Student: The site on PhoB from Katanobacteria is a mostly helical surface with oily side chains among charged ones. How does a minibinder cover the oily parts without stranding charges away from water?

Target: MANGRTILIIEDEAPAIFSISKALELSGYHVLQAFSAQEGARLALENHPDLIITDLVMPASSGMDVLKDLRRDIWGKNAKVIVFTNLSGDEHKANANKYQVDKYLIKTDTSLKDLTECVSQLLSDNDAKQP

Starting binder: GRVEELKELILEYREELKDLLREFRKFLERQDKDPKAERELDEFEREMDEIVEEALESGDEEELKKAINHLKNFYDYIQMLMEDIIRRRRR

The two are predicted to dock like this:
Amino acid sequence: MANGRTILIIEDEAPAIFSISKALELSGYHVLQAFSAQEGARLALENHPDLIITDLVMPASSGMDVLKDLRRDIWGKNAKVIVFTNLSGDEHKANANKYQVDKYLIKTDTSLKDLTECVSQLLSDNDAKQP
Amino acid sequence: GRVEELKELILEYREELKDLLREFRKFLERQDKDPKAERELDEFEREMDEIVEEALESGDEEELKKAINHLKNFYDYIQMLMEDIIRRRRR
């Protein structure tokens, strides 16, 4: 296992989950993949990844449901989350922020390099579980 | 119209990605071969071809925009991979 850090990607489009996963693996992370909101919530609560990256737009349900389910869980209340989506607009960002997301990134404005740097910063800054 | 404009953009991204892959393969030839990197390039090229083929048959603007984002992300990853190998291998 590369760095011992695990990232969960929740994304329904295979080419997107493929390229995002490859970029994160290149950076040394272990990646869990979920192709639906329901699978994503289950994997998050079962595996307790160090960081969750989720799209908001998925068939059958939204990534907002992932956030809601996550924050109802005792572990999930403090789980680190990046929203990575093309769903832009202040109202969508405000709604996501009600669930304490750490970053809201727009796919068309964010390169994979930017995403991996954001991941690295969040895991470094929030690696402050004090002994 | 808009669909045809997006298809032209897809073809431009495909050509840029093909050029990047060609440059990267030349780079790998001059270094000690990296079979893992070469397999990843082959994998991405297959995914790229599939994305382009499906997109060019589409008449749906939203699907074309998704394809463009996927090609952009493929380009980003290949650049990251090349930069990583260059940093690890001093000339």

Tutor: It has to match the chemistry patch by patch, here using its second and third helices. All structures and outcomes are computed, with no experiment behind them. Each mutant is compared with the parent, the best design so far. Numbered residues are the binder's unless I assign them to the target.

Student: Does F44M+D76Y hold the target more tightly?

Tutor: Seemingly not; its predicted grip is far looser, with no reliable pose. In the parent, Phe44 lies against target Phe18, Ser19 and Lys22, and Asp76 hydrogen-bonds to the backbone of target Leu112. Losing either could matter.

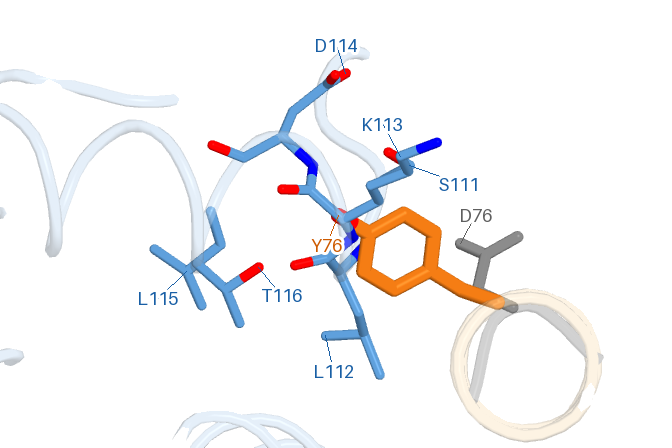
D76Y overlaid on the parent's pose near target Leu112, with the old side chain gray, the new orange and target residues blue. The close-ups each come from a single predicted structure, whose polar contacts are dashed; the text goes by what most predictions agree on, which may be fewer bonds.

Student: Would you expect Y77F to loosen the hold?

Tutor: Yes, the predicted hold loosens. Phe77 keeps the tyrosine's contacts with target Lys22, Ala23 and Leu26, though Phe74 loses target Pro15. The hydroxyl seems useful, but no hydrogen bond appears to explain why.

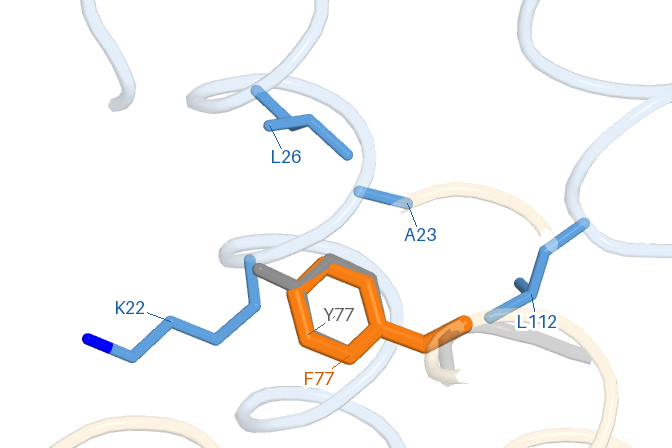
Y77F beside target Lys22, Ala23 and Leu26.

Student: How does F44H+F74L+Y77E+M80Y fare against the parent?

Tutor: Far worse in the prediction, which finds no convincing complex. Three aromatic residues change, along with Met80, which touches target Ala23, Leu112 and Lys113. A carboxylate at 77 may suit those largely oily surroundings poorly, but the mutations cannot be separated.

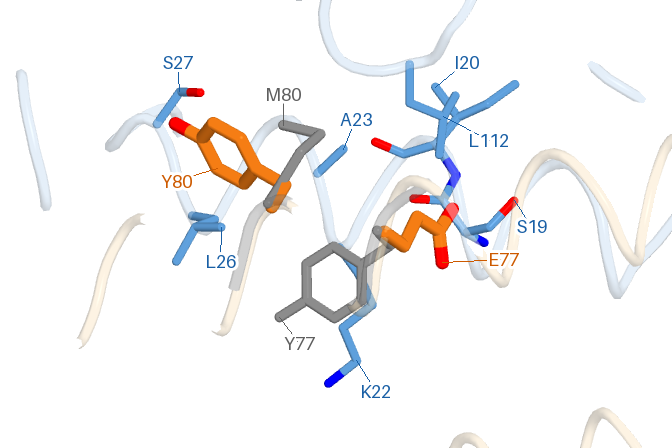
M80Y and Y77E overlaid on the parent's pose near target Ala23, Leu26 and Leu112.

Student: Does I51V+N73L grip more tightly?

Tutor: Seemingly yes; the predicted grip improves, making this the parent. Val51 still touches target Pro15. Asn73 touches only target Leu112, whereas Leu73 adds target Ala16, plausibly a better match between nonpolar groups. Glu40 also gains a salt bridge to target Lys22, and Lys72 a hydrogen bond to the backbone of target Thr110, while Phe74 loses target Ser19. Neither mutation can take sole credit.

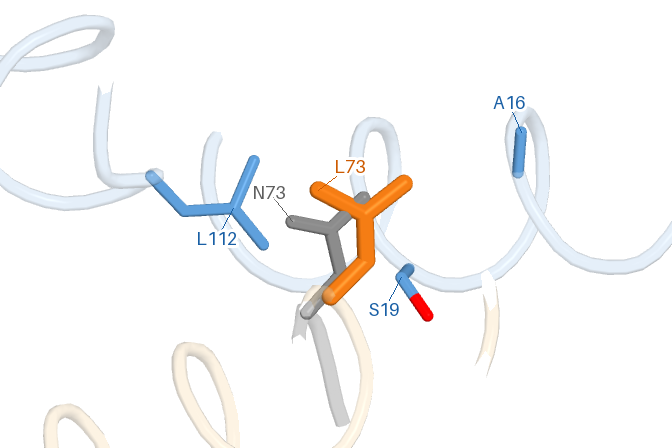
N73L beside target Ala16, Ser19 and Leu112.

Student: Would H70L loosen the hold?

Tutor: Yes, it is predicted to. His70 touches target Glu13, Pro15 and Ala16, and Leu70 keeps only the last two. Leu73 gains target Phe84, while Phe44 loses target Lys22. A polar ring may be a better neighbour than leucine for the target's glutamate.

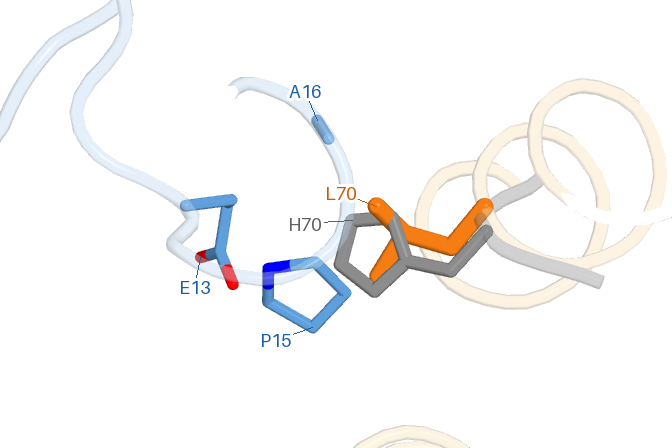
H70L beside target Glu13, Pro15 and Ala16.

Student: How does F44Y+K66D+K72N+Y77Q compare?

Tutor: It is predicted to fare far worse, and cannot be placed reliably. Lys66's salt bridge to target Glu13 gives way to an acid that could repel it. The Lys72 and Tyr77 side chains also go, and position 44 gains a hydroxyl, so the blame is uncertain.

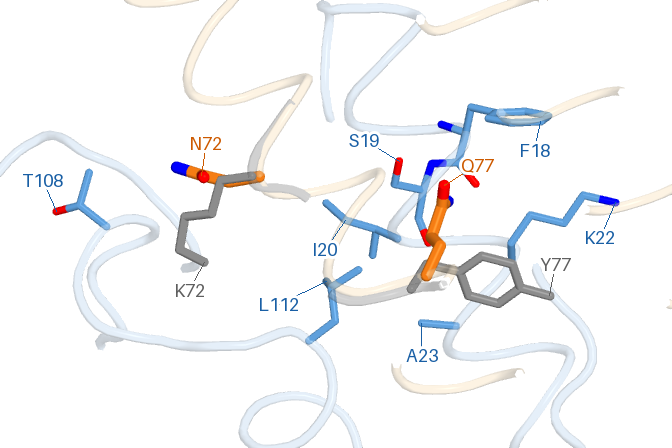
K72N and Y77Q overlaid on the parent's pose near target Thr108, Lys22 and Ala23.

Student: Does F74L alone hold on more tightly?

Tutor: Seemingly yes; the modelled grip tightens, and it becomes the parent. Phe74 touches target Pro15, whereas Leu74 meets target Phe18, which Tyr77 now reaches too. Yet Phe44 loses its firm contacts with target Phe18 and Lys22, and Glu40 loses its salt bridge. Perhaps the smaller residue lets the third helix settle around the target's ring. F74L was also in a much poorer mutant, so a useful mutation can hide in a group.

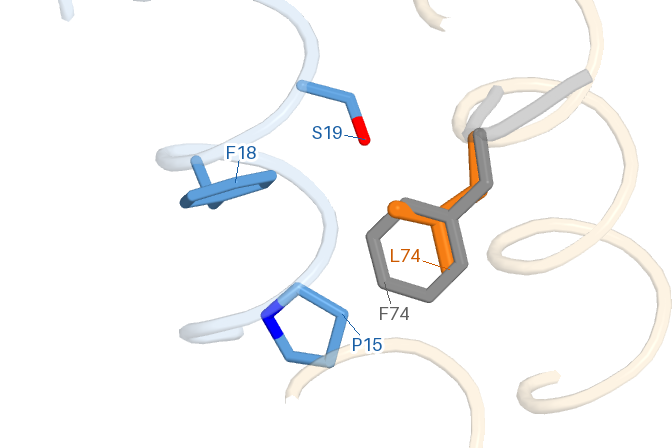
F74L beside target Pro15, Phe18 and Ser19.

Student: On this parent, would you expect Y77F to loosen the hold?

Tutor: Yes, and the predicted loss is large. Both rings touch target Phe18, Lys22 and Leu26, so the contacts again offer no explanation, though the preference for tyrosine holds on both parents.

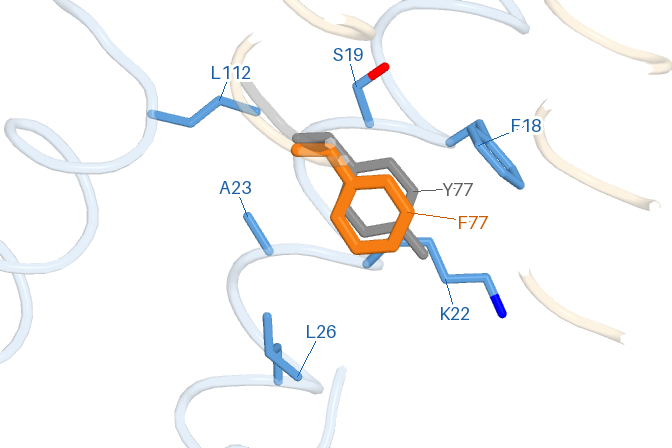
Y77F beside target Phe18, Lys22 and Leu26.

Student: How does E43L+F44Y+L73E+Y77D fare?

Tutor: Far worse by prediction, with no dependable arrangement. Glu43 gives up its salt bridge to target Lys22, and acids replace Tyr77 and Leu73, which sits against target Ala16, Phe84 and Leu112. Burying charge there is probably costly.

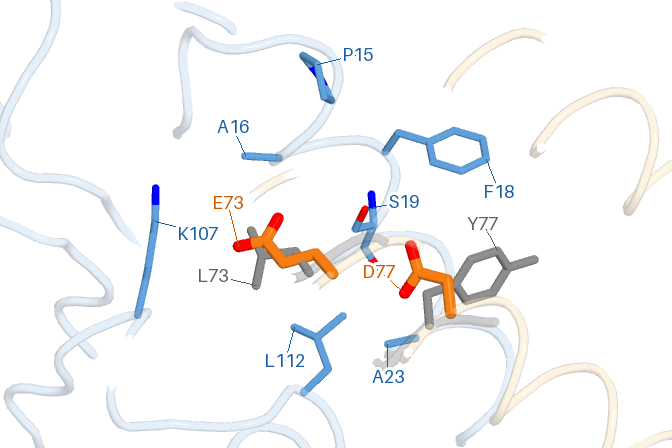
Y77D and L73E overlaid on the parent's pose near target Ala16, Phe18 and Leu112.

Student: Does L81I tighten the grip?

Tutor: Seemingly not; the computed grip loosens greatly. Leu81 rests against target Leu26, which Ile81 only grazes. Isoleucine is equally oily but branches nearer the backbone, so shape is the likely cause.

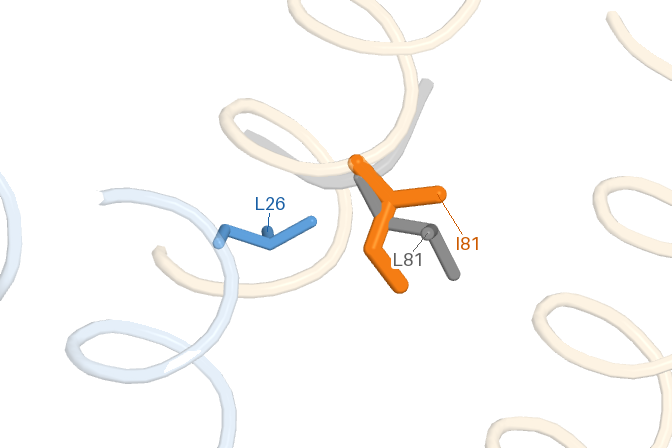
L81I beside target Leu26.

Student: Would H70L+D76E loosen the hold?

Tutor: Yes, in the prediction. Glu76 keeps the aspartate's contacts with target Ser111 and Leu112, including the backbone hydrogen bond. Leu70 again loses target Glu13, though Lys66 moves closer to it. H70L is the likelier cause, given its result alone.

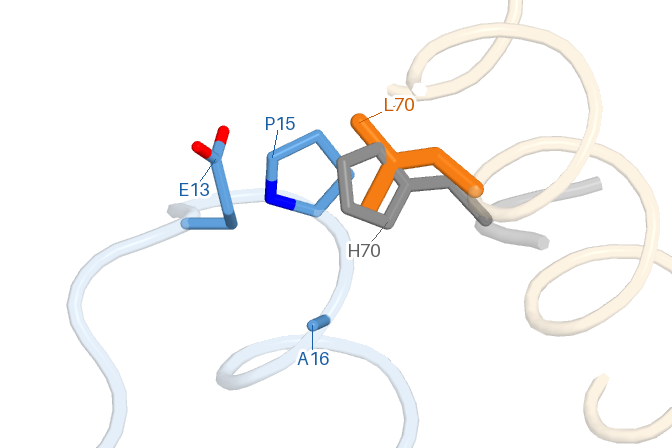
H70L beside target Glu13, Pro15 and Ala16.

Student: How does K72R compare with the parent?

Tutor: It is predicted to fare about equally, so the parent stays. Lys72 has no lasting contact in this parent, while Arg72 touches target Thr108 and hydrogen-bonds to the backbone of target Lys107. The new bond may simply replace bonds to water.

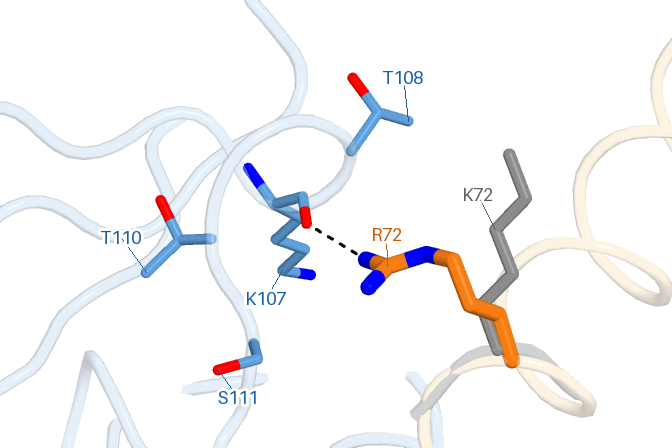
K72R beside target Lys107 and Thr108.

Student: Does E47K+D76N+Y77R+L81F hold on more tightly?

Tutor: Seemingly not; predicted binding is far poorer, and no clear pose emerges. Positive charges replace Glu47 and Tyr77, both neighbours of target Phe18, and might repel target Lys22. Asp76 and Leu81 also change, so no single cause stands out.

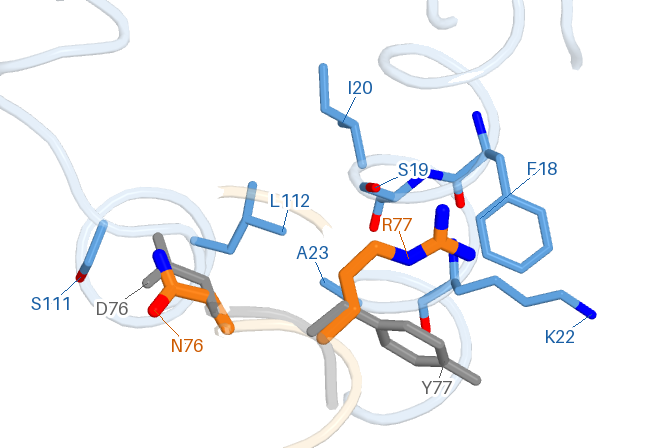
Y77R and D76N overlaid on the parent's pose near target Phe18, Lys22 and Leu112.

Student: Would you expect H70L+K72R to loosen the hold?

Tutor: Yes, the modelled hold weakens. Arg72 touches target Thr108 and bonds to its backbone. Leu70 keeps all the histidine's neighbours, even target Glu13, so lost contact cannot be the general explanation. With K72R neutral alone, the missing polarity at 70 remains a plausible one.

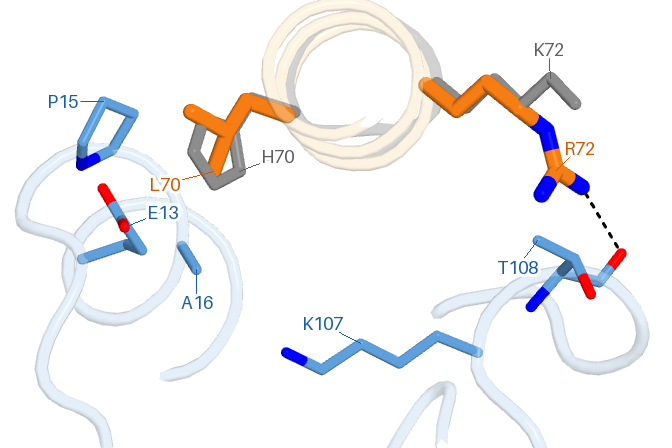
H70L and K72R beside target Glu13, Pro15, Lys107 and Thr108.

Student: How does K66E+E83M fare?

Tutor: Far worse in the model, with no trustworthy placement. Glu83 only brushes target Lys113, whereas Lys66 forms a salt bridge with target Glu13. I suspect the charge reversal, although it never appears alone.

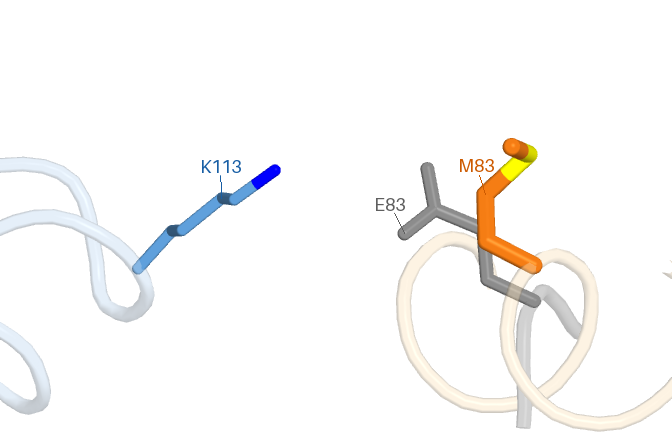
E83M overlaid on the parent's pose near target Lys113.

Student: Does E40D+E47L+N69V+D84Y grip more tightly?

Tutor: Seemingly yes; it is predicted to bind better and becomes the parent. Asp40 forms a salt bridge with target Lys22, where Glu40 had no lasting contact. Leu47 extends the glutamate's contact with target Phe18 to target Ala14 and Pro15. Val69 meets target Asn86 and Lys107, where asparagine made only glancing contacts, and Tyr84 replaces an acid against target Leu26.

Elsewhere, Phe44 regains target Phe18 and Lys72 engages target Lys107 and Thr108, while Glu43 loses its salt bridge and His70 loses target Ala16. Better nonpolar coverage probably helps, but the credit belongs to the set.

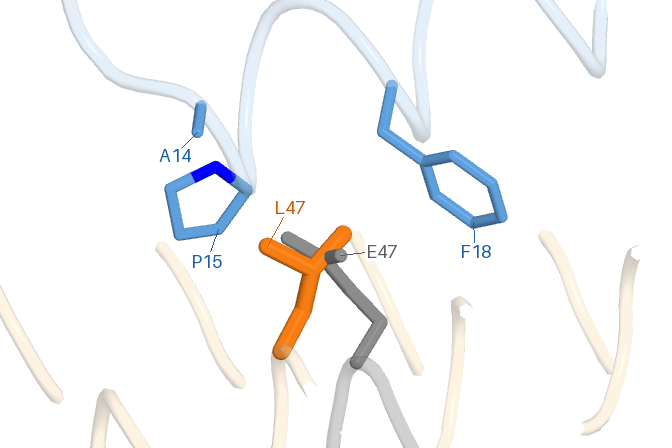
E47L beside target Ala14, Pro15 and Phe18.

Student: Would E43Y+L73R loosen the hold?

Tutor: Yes, the predicted hold is far looser. Tyr43 touches target Phe18 as the glutamate does. Arg73 keeps target Leu112 but trades target Ala16 and Phe84 for target Ser19 and Lys107, perhaps steering its charge out of the oily patch. Val69 loses its contacts, and Asp40 sits less closely against target Lys22.

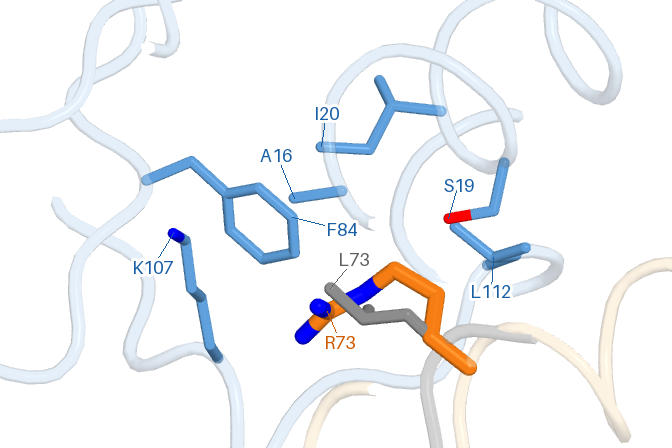
L73R beside target Ala16, Phe84, Lys107 and Leu112.

Student: How does D40Y+L73V+D76S+E83Q compare?

Tutor: It is predicted to fare far worse, with no settled complex. Tyr40 cannot form the salt bridge to target Lys22, and the shorter Val73 and Ser76 may fall short of target Leu112. Any of these could contribute.

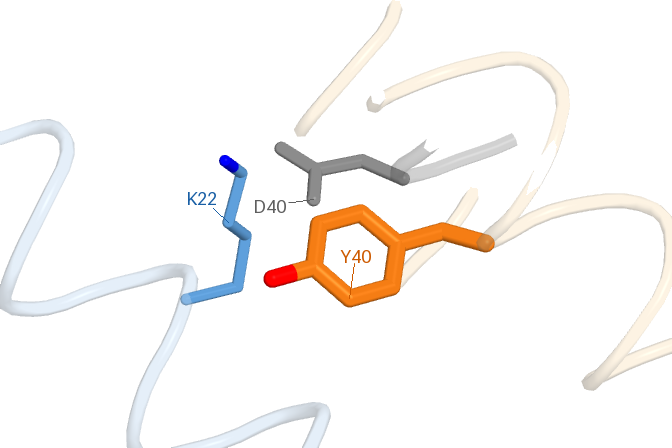
D40Y overlaid on the parent's pose near target Lys22.

Student: Does D76I+Y77K hold on more tightly?

Tutor: Seemingly not; the computed grip is far weaker and the pose uncertain. Isoleucine's side chain cannot make Asp76's hydrogen bond, and lysine replaces the ring spanning target Phe18, Ser19, Lys22 and Leu26 with a flexible, charged chain. Both losses probably hurt.

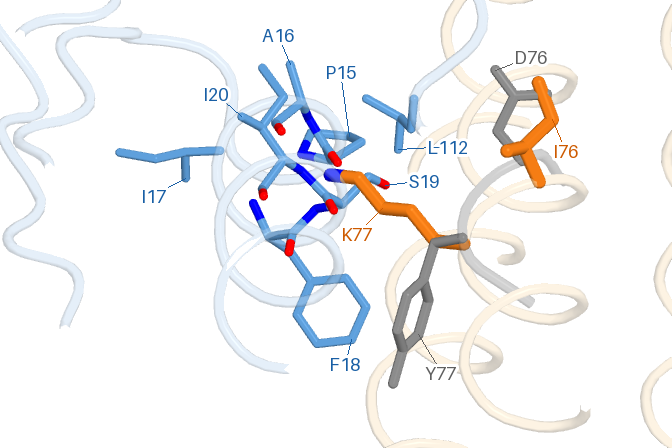
Y77K and D76I overlaid on the parent's pose near target Phe18, Ser19 and Leu112.

Student: Which design comes out best, and what does this target want?

Tutor: The best carries I51V+N73L, F74L and E40D+E47L+N69V+D84Y. It is predicted to bind far better than the start, with a confidently modelled interface.

Final binder: GRVEELKELILEYREELKDLLREFRKFLERQDKDPKAERDLDEFERLMDEVVEEALESGDEEELKKAIVHLKLLYDYIQMLMEYIIRRRRR

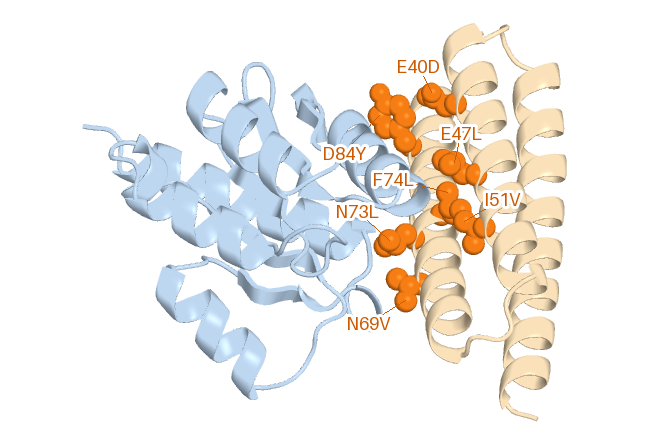
The whole final complex, with the target pale blue, the binder pale orange and side chains that differ from the start as orange spheres.

Tutor: The predictions favor a well-fitted nonpolar centre. Leu47 and Leu74 join Phe44 around target Phe18, and Val51 covers target Pro15. Leu73 meets target Ala16, Phe84 and Leu112, with Met80 also against that leucine. Tyr77, Leu81 and Tyr84 gather around target Leu26. Single mutations support leucine over phenylalanine at 74, tyrosine over phenylalanine at 77, and leucine over isoleucine at 81.

Around that centre, they favor polar partners: Asp40 for target Lys22, Lys66 and His70 for target Glu13, and Asp76 for the backbone of target Leu112. Position 72 appears to accept lysine or arginine.

They disfavor leucine at 70 and, on the less certain evidence of combined mutations, charges at 73 or 77, an acid at 66, and a side chain at 76 that cannot reach and hydrogen-bond to the target's backbone.